Biochemist: A phenylalanine on a helix marks this site on an actinomycete SnoaL-like domain-containing protein.

The target reads: MHPFRQAVENGDLAAAEALFADDVVFTSPIAFKPYPGKAVTAAFLRGAARVFEDFQYVREIVNVDGRDHALVFTAKVKGRVVHGCDFLHLNEDGLIDELTVMVRPLSAATALSEAMGAQFDRIQQEALGG

The starting minibinder reads: GAEKKLRITLTFAEVSIDSTENKIERWKQDGSLSEKERKGLISEAEIRLGRHKRLKVALQKAIAQYIKEHS

A model of the two together, with the target as the first chain:
């Protein structure tokens, strides 16, 4: 089990953030453009943690060299069931330098987009250190 | 410091642009909206989109100026 999964399952988002490289790139399940930086990525992680209900990782797939992890999850957003995957890539230091999140179905992705949008001001303030 | 905060703020301007563009596209395709509802939602969102885009440009200029002054 990757330490990121353990940290998220324990609700220890500070431990999860510590696993990001400073130059991590976050690709959200909604926006086309990836977002660079640990502060931004951590702020979106905290926002997602507030939005997802009943979050549970249900499967982990690791490639042969251990540098790519696929963490399959289930959750709810405003009562809608969502299935998703957190794709992690690890750099040579074992830190996460890519986080890509994918979700389905479309109705759940739409609900997630709206719920995260309502959080944008707070997420931005957290990324800025507030 | 200051450069990092400007770059984070730029990222969120870009998030806001992406989010607003996605809403406009969804509303253009939403057959459940009346024509009046659709036009009103899109018009308001286009105003916000313009504001976000101008902020993005201003932040890009501020970052460029900061780098010039501290290089």
């Amino acid at each position: 089990m990757h330490p990121f999964r353990q940290a998220v399952e324990n609700g220890d988002l500070a431990a999860a953030e510590a696993l990001f490289a400073d130059d991590v790139v976050f690709t959200s399940p909604i926006a086309f453009k990836p977002y660079p930086g640990k502060a931004v990525t951590a702020a979106f992680l905290r926002g997602a943690a507030r939005v997802f209900e009943d979050f549970q990782y249900v499967r982990e797939i690791v490639n042969v060299d251990g540098r790519d992890h696929a963490l399959v999850f289930t959750a709810k957003v405003k009562g809608r069931v969502v299935h998703g995957c957190d794709f992690l890539h690890l750099n040579e230091d074992g830190l996460i330098d890519e986080l890509t999140v994918m979700v389905r179905p479309l109705s759940a992705a739409t609900a997630l987009s709206e719920a995260m949008g309502a959080q944008f001001d707070r997420i931005q303030q957290e990324a800025l250190g507030g | 410091g200051a450069e990092k905060k400007l770059r984070i703020t730029l990222t969120f301007a870009e998030v806001s642009i992406d989010s607003t563009e996605n809403k406009i596209e969804r509303w253009k395709q939403d057959g459940s909206l009346s024509e009046k509802e659709r036009k009103g939602l899109i018009s308001e969102a286009e105003i916000r989109l313009g504001r976000h885009k101008r902020l993005k440009v201003a932040l890009q200029k501020a970052i460029a100026q900061y780098i010039k002054e501290h290089s």

How do they meet?

Structural biologist: The binder's first helix, where we will discuss positions 4 to 26, lies against that phenylalanine, target Phe120, its hydrophobic neighbours and a target loop spanning Ile30 to Pro36. Every structure and outcome here is a computer prediction, not a measurement.

Biochemist: What does p.Asp18Glu do?

Structural biologist: Asp18 touches target Ala31 and hydrogen-bonds to Tyr35. The mutant is predicted to bind better and becomes the current lead. Glu18 contacts Ala31 and Phe32 and hydrogen-bonds to the backbone of Phe32 and Lys33, probably thanks to its longer reach.

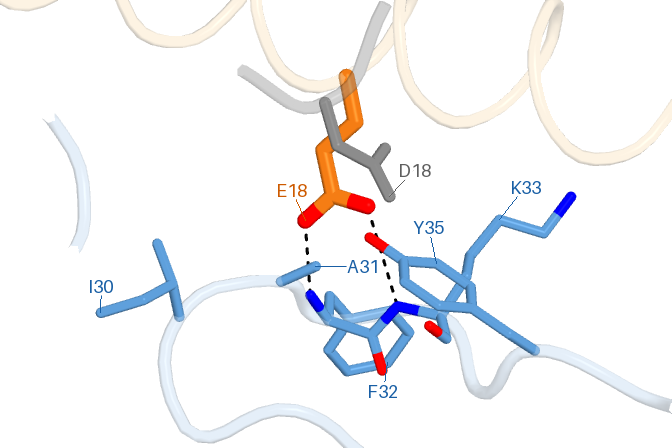
Substitution p.Asp18Glu is shown by target Ala31, Phe32 and Lys33, with the old side chain gray, the new orange and the target blue. Only one of the repeated predictions is pictured each time, with dashes for its possible hydrogen bonds; the text goes by what most predictions agree on, which may be fewer bonds.

Biochemist: And p.Phe12Ile + p.Glu14Met?

Structural biologist: Phe12 nestles among target Val40, Phe44, Phe120, Ile123, Gln124 and Ala127, while Glu14 grazes Lys33. Predicted binding is far worse, with no reliable placement. Isoleucine may underfill that hollow, but either substitution could be responsible.

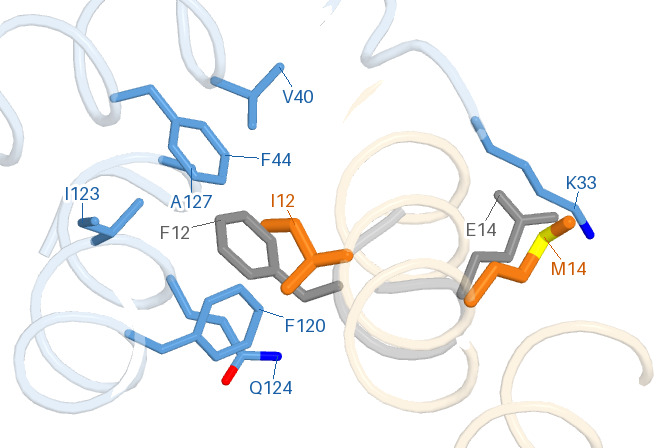
Substitutions p.Phe12Ile + p.Glu14Met appear with target Lys33, Val40 and Phe44.

Biochemist: What about p.Thr9Asn + p.Ser16Tyr?

Structural biologist: Thr9 only brushes target Gln124 and Leu128, as Ser16 does Phe120. This pair is predicted to bind better, and both are kept. Asn9 hydrogen-bonds to Gln124 and meets Leu128; Tyr16 lies against Phe120 and hydrogen-bonds to Asp121. Both plausibly close gaps left by shorter side chains.

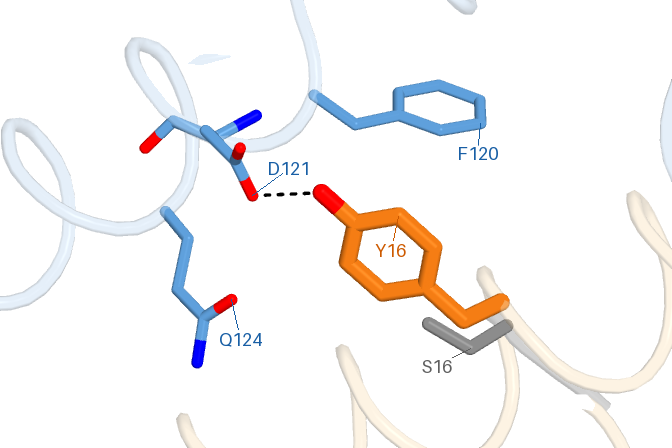
Substitution p.Ser16Tyr is drawn with target Phe120, Asp121 and Gln124.

Biochemist: How does p.Ile8Phe + p.Glu18Met fare?

Structural biologist: Ile8 sits against target Val40, Ala127 and Leu128, and Glu18 holds the loop. The mutant is predicted to bind far worse, and its position is uncertain. The ring may crowd its neighbours, and methionine cannot replace the carboxylate's backbone bond.

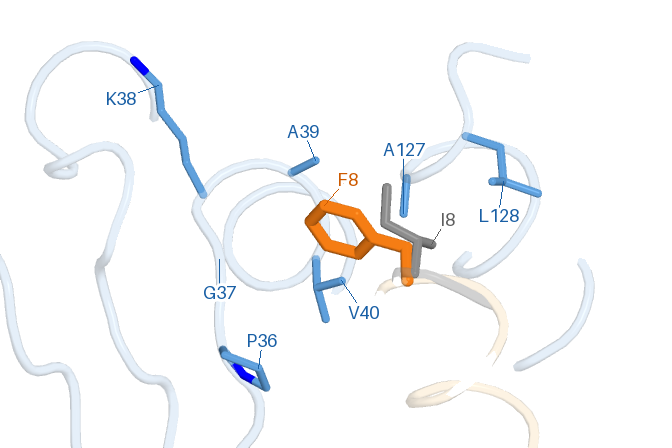
Substitution p.Ile8Phe is overlaid on the earlier pose, near target Val40 and Leu128.

Biochemist: And p.Phe12Leu alone?

Structural biologist: In the current lead, Phe12 contacts target Val40, Phe44, Ile123 and Gln124. With leucine, predicted binding is far worse and no dependable complex emerges. Hydrophobicity alone seems insufficient; the ring's size and flatness probably matter.

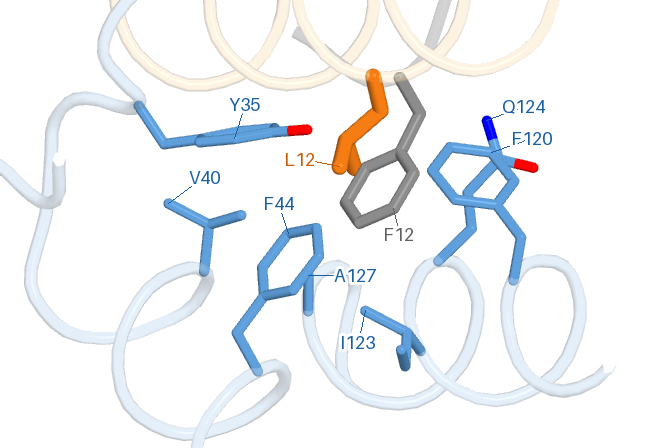
Substitution p.Phe12Leu appears among target Val40, Phe44 and Ile123.

Biochemist: What happens with p.Glu18Trp?

Structural biologist: Glu18 touches target Ala31 and bonds to the Phe32 backbone. Tryptophan is predicted to bind worse. It covers Ile30, Ala31 and Phe32 but loses that bond, and binder Tyr16 loses its bond to the Asp121 backbone. Extra packing apparently fails to compensate.

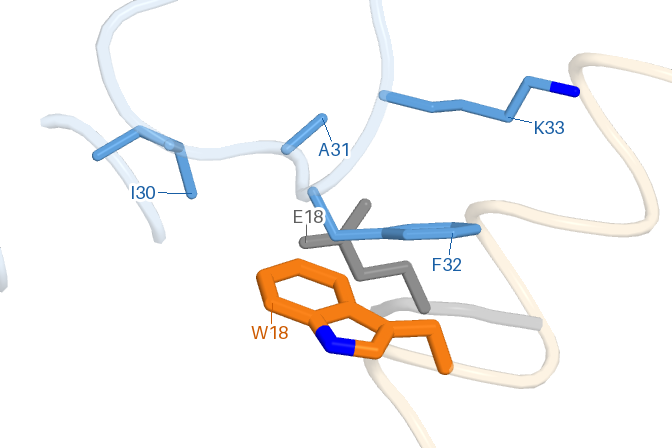
Substitution p.Glu18Trp is shown beside target Ile30, Ala31 and Phe32.

Biochemist: And p.Ile8Tyr + p.Asn9Phe?

Structural biologist: Both original residues touch target Leu128, and Asn9 bonds to Gln124. The prediction is far worse binding, without a trustworthy arrangement. Two rings may be too bulky here, and phenylalanine lacks asparagine's hydrogen-bonding amide.

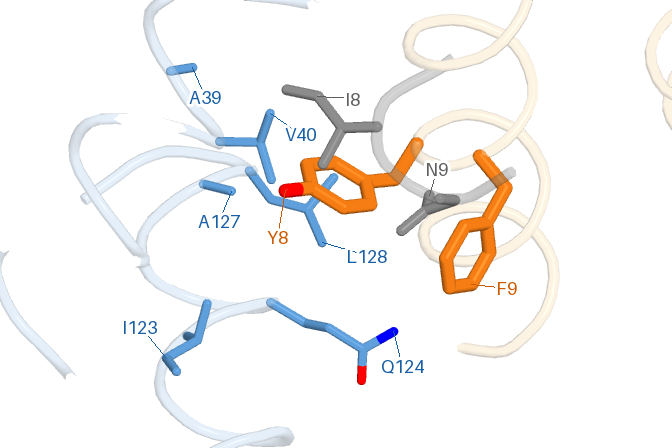
Substitutions p.Ile8Tyr + p.Asn9Phe appear with target Val40, Gln124 and Leu128.

Biochemist: What of p.Tyr16Arg + p.Ser19His?

Structural biologist: Tyr16 engages target Phe120 and Asp121, while Ser19 hardly reaches Phe120. Predicted to bind better, this mutant becomes the current lead. Arg16 keeps the Phe120 contact, forms a salt bridge with Asp121 and hydrogen-bonds to Gln124; His19 rests against Phe120. Charge pairing and fuller packing may both contribute.

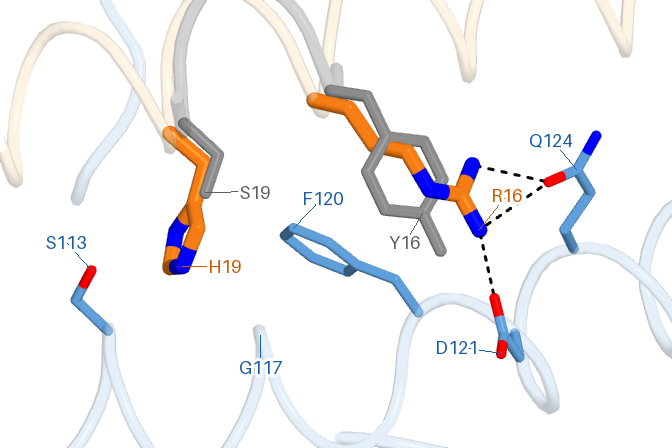
Substitutions p.Tyr16Arg + p.Ser19His are drawn with target Phe120, Asp121 and Gln124.

Biochemist: How about p.Asn9Thr + p.Arg16Phe?

Structural biologist: Asn9 and Arg16 both bond to target Gln124, and Arg16 pairs with Asp121. The mutant is predicted to bind worse. Thr9 skims Gln124 and Leu128, and Phe16 retains only Phe120, so the missing polar links are the likely cost.

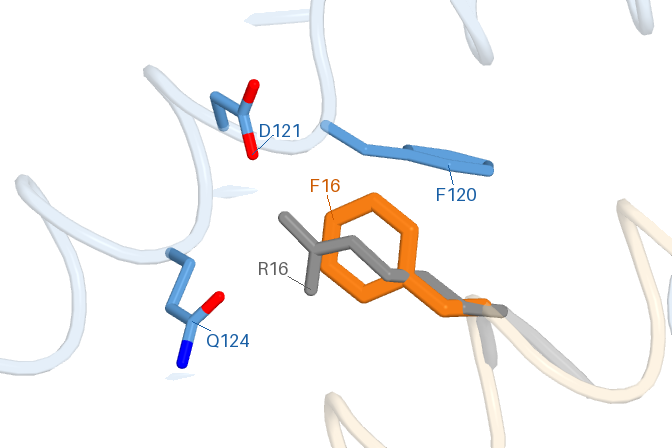
Substitution p.Arg16Phe appears beside target Phe120, Asp121 and Gln124.

Biochemist: And p.Phe12Gln + p.Val15Leu?

Structural biologist: Phe12 fills its hollow, and Val15 touches target Tyr35, Phe44 and Phe120. Binding is predicted to be far worse, with no convincing fit. Losing the ring could suffice, leaving leucine's effect unknown.

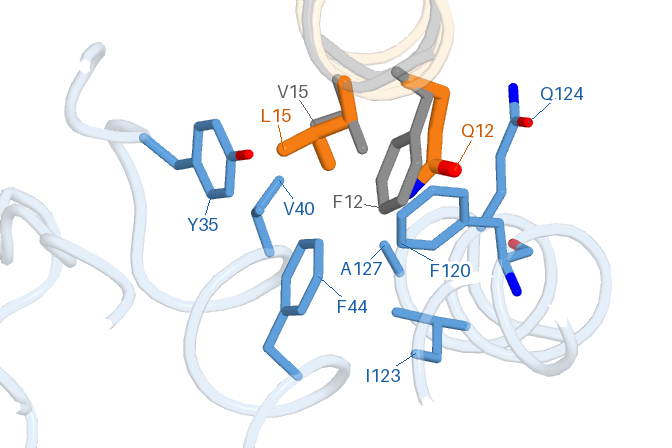
Substitutions p.Phe12Gln + p.Val15Leu are laid onto the earlier pose, by target Tyr35, Phe44 and Phe120.

Biochemist: What does p.Phe12Ser + p.Glu18Met give?

Structural biologist: The old residues occupy the target's hollow and grip its loop, respectively. This mutant is predicted to bind far worse and cannot be placed reliably. Presumably both attachments suffer.

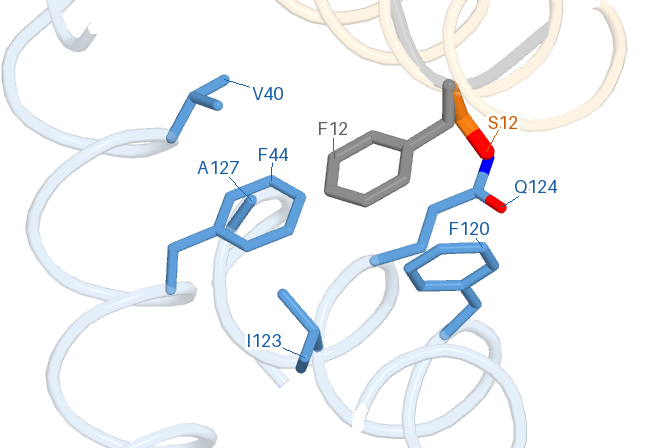
Substitution p.Phe12Ser is superimposed on the earlier pose, among target Val40, Phe44 and Ile123.

Biochemist: And p.Lys4Tyr + p.Ile8Met?

Structural biologist: Lys4 grazes target Ala39; Ile8 meets Val40, Ala127 and Leu128. Predicted binding is worse. Met8 keeps those partners, and Tyr4 reaches Leu128 and bonds to the Ala127 backbone, but binder Asn9 and Thr11 lose packing. The helix may shift to accommodate the newcomers.

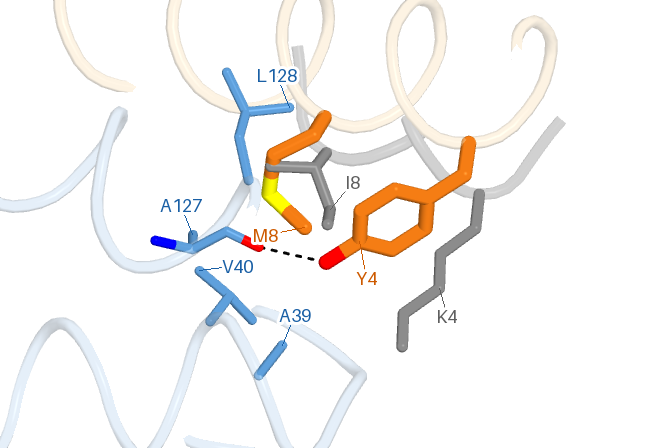
Substitutions p.Lys4Tyr + p.Ile8Met appear with target Ala39, Val40, Ala127 and Leu128.

Biochemist: What about p.Phe12Arg + p.Glu18Arg?

Structural biologist: Phe12 has mostly hydrophobic partners, and Glu18 bonds to the target backbone. Far worse binding is predicted, with no credible docking. Burying a charge is probably costly, and arginine's side chain cannot accept glutamate's hydrogen bond.

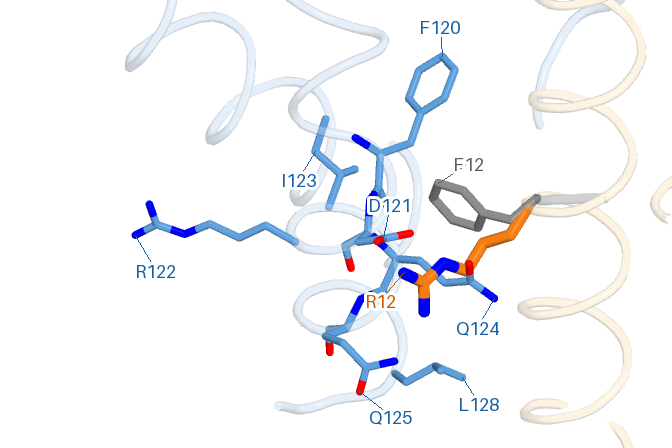
Substitution p.Phe12Arg is overlaid on the earlier pose, near target Phe120, Ile123 and Gln124.

Biochemist: And p.Phe12Gln + p.His19Ser?

Structural biologist: Phe12 lies by target Phe44 and Ile123, and His19 against Phe120. The pair is predicted to bind far worse, leaving the geometry unresolved. Removing both rings likely sacrifices too much packing.

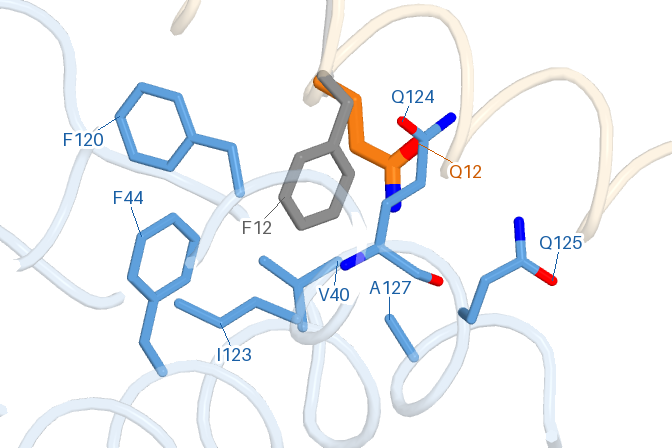
Substitution p.Phe12Gln is laid onto the earlier pose, among target Val40, Phe44 and Ile123.

Biochemist: How does p.Lys4Phe + p.Arg16Ser do?

Structural biologist: Lys4 scarcely meets target Ala39, whereas Arg16 engages Phe120, Asp121 and Gln124. The mutant is predicted to bind far worse. Phe4 finds no lasting partner, Ser16 merely brushes Phe120, and binder Thr11, Val15 and His19 lose contacts. Arginine's removal is the likelier cause.

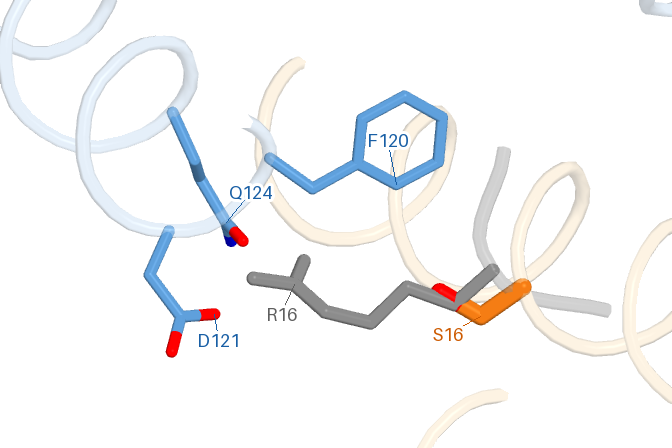
Substitution p.Arg16Ser is shown with target Phe120, Asp121 and Gln124.

Biochemist: And p.Val15Ile + p.Glu18Asp?

Structural biologist: Val15 touches target Tyr35, Phe44 and Phe120; Glu18 touches Ala31 and Phe32. Predicted binding is about unchanged, so the current lead stays. Ile15 keeps valine's partners, while Asp18 retains only Ala31. Since glutamate outdid aspartate earlier, isoleucine might offset a loss, though the contacts don't show how.

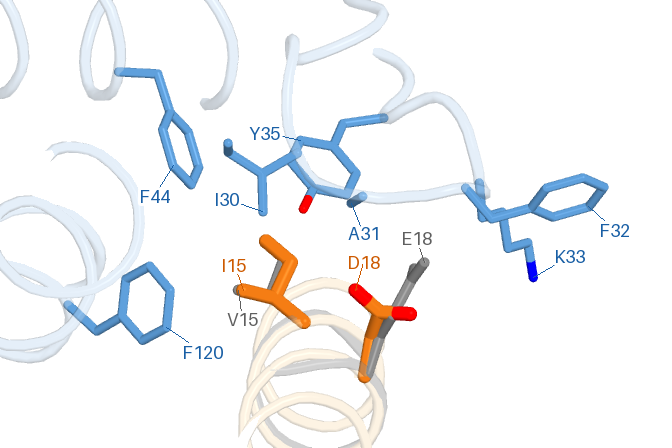
Substitutions p.Val15Ile + p.Glu18Asp appear with target Ala31, Phe32, Tyr35 and Phe44.

Biochemist: Which design comes out best?

Structural biologist: The one carrying p.Thr9Asn + p.Ser16Arg + p.Asp18Glu + p.Ser19His, which is predicted to bind far better than the start, with a confidently modelled interface.

It reads: GAEKKLRINLTFAEVRIEHTENKIERWKQDGSLSEKERKGLISEAEIRLGRHKRLKVALQKAIAQYIKEHS

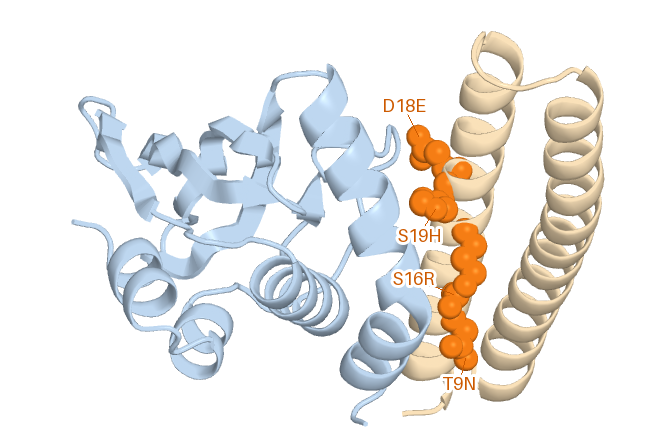
The final complex shows the target in pale blue and the binder in pale orange, with side chains that differ from the start as orange spheres.

Biochemist: So what does this target want?

Structural biologist: The predictions favor a helix with Phe12 in the hydrophobic hollow, flanked by Ile8 and a branched residue at 15, valine or perhaps isoleucine. Around that core they favor Asn9 bonding to target Gln124, Arg16 pairing with Asp121, His19 against Phe120 and Glu18 reaching the loop backbone. They disfavor replacing Phe12, even with leucine, and putting tryptophan at 18. Judging only from paired substitutions, they also argue against aromatic rings at 8 and against giving up the polar links at 9 and 16.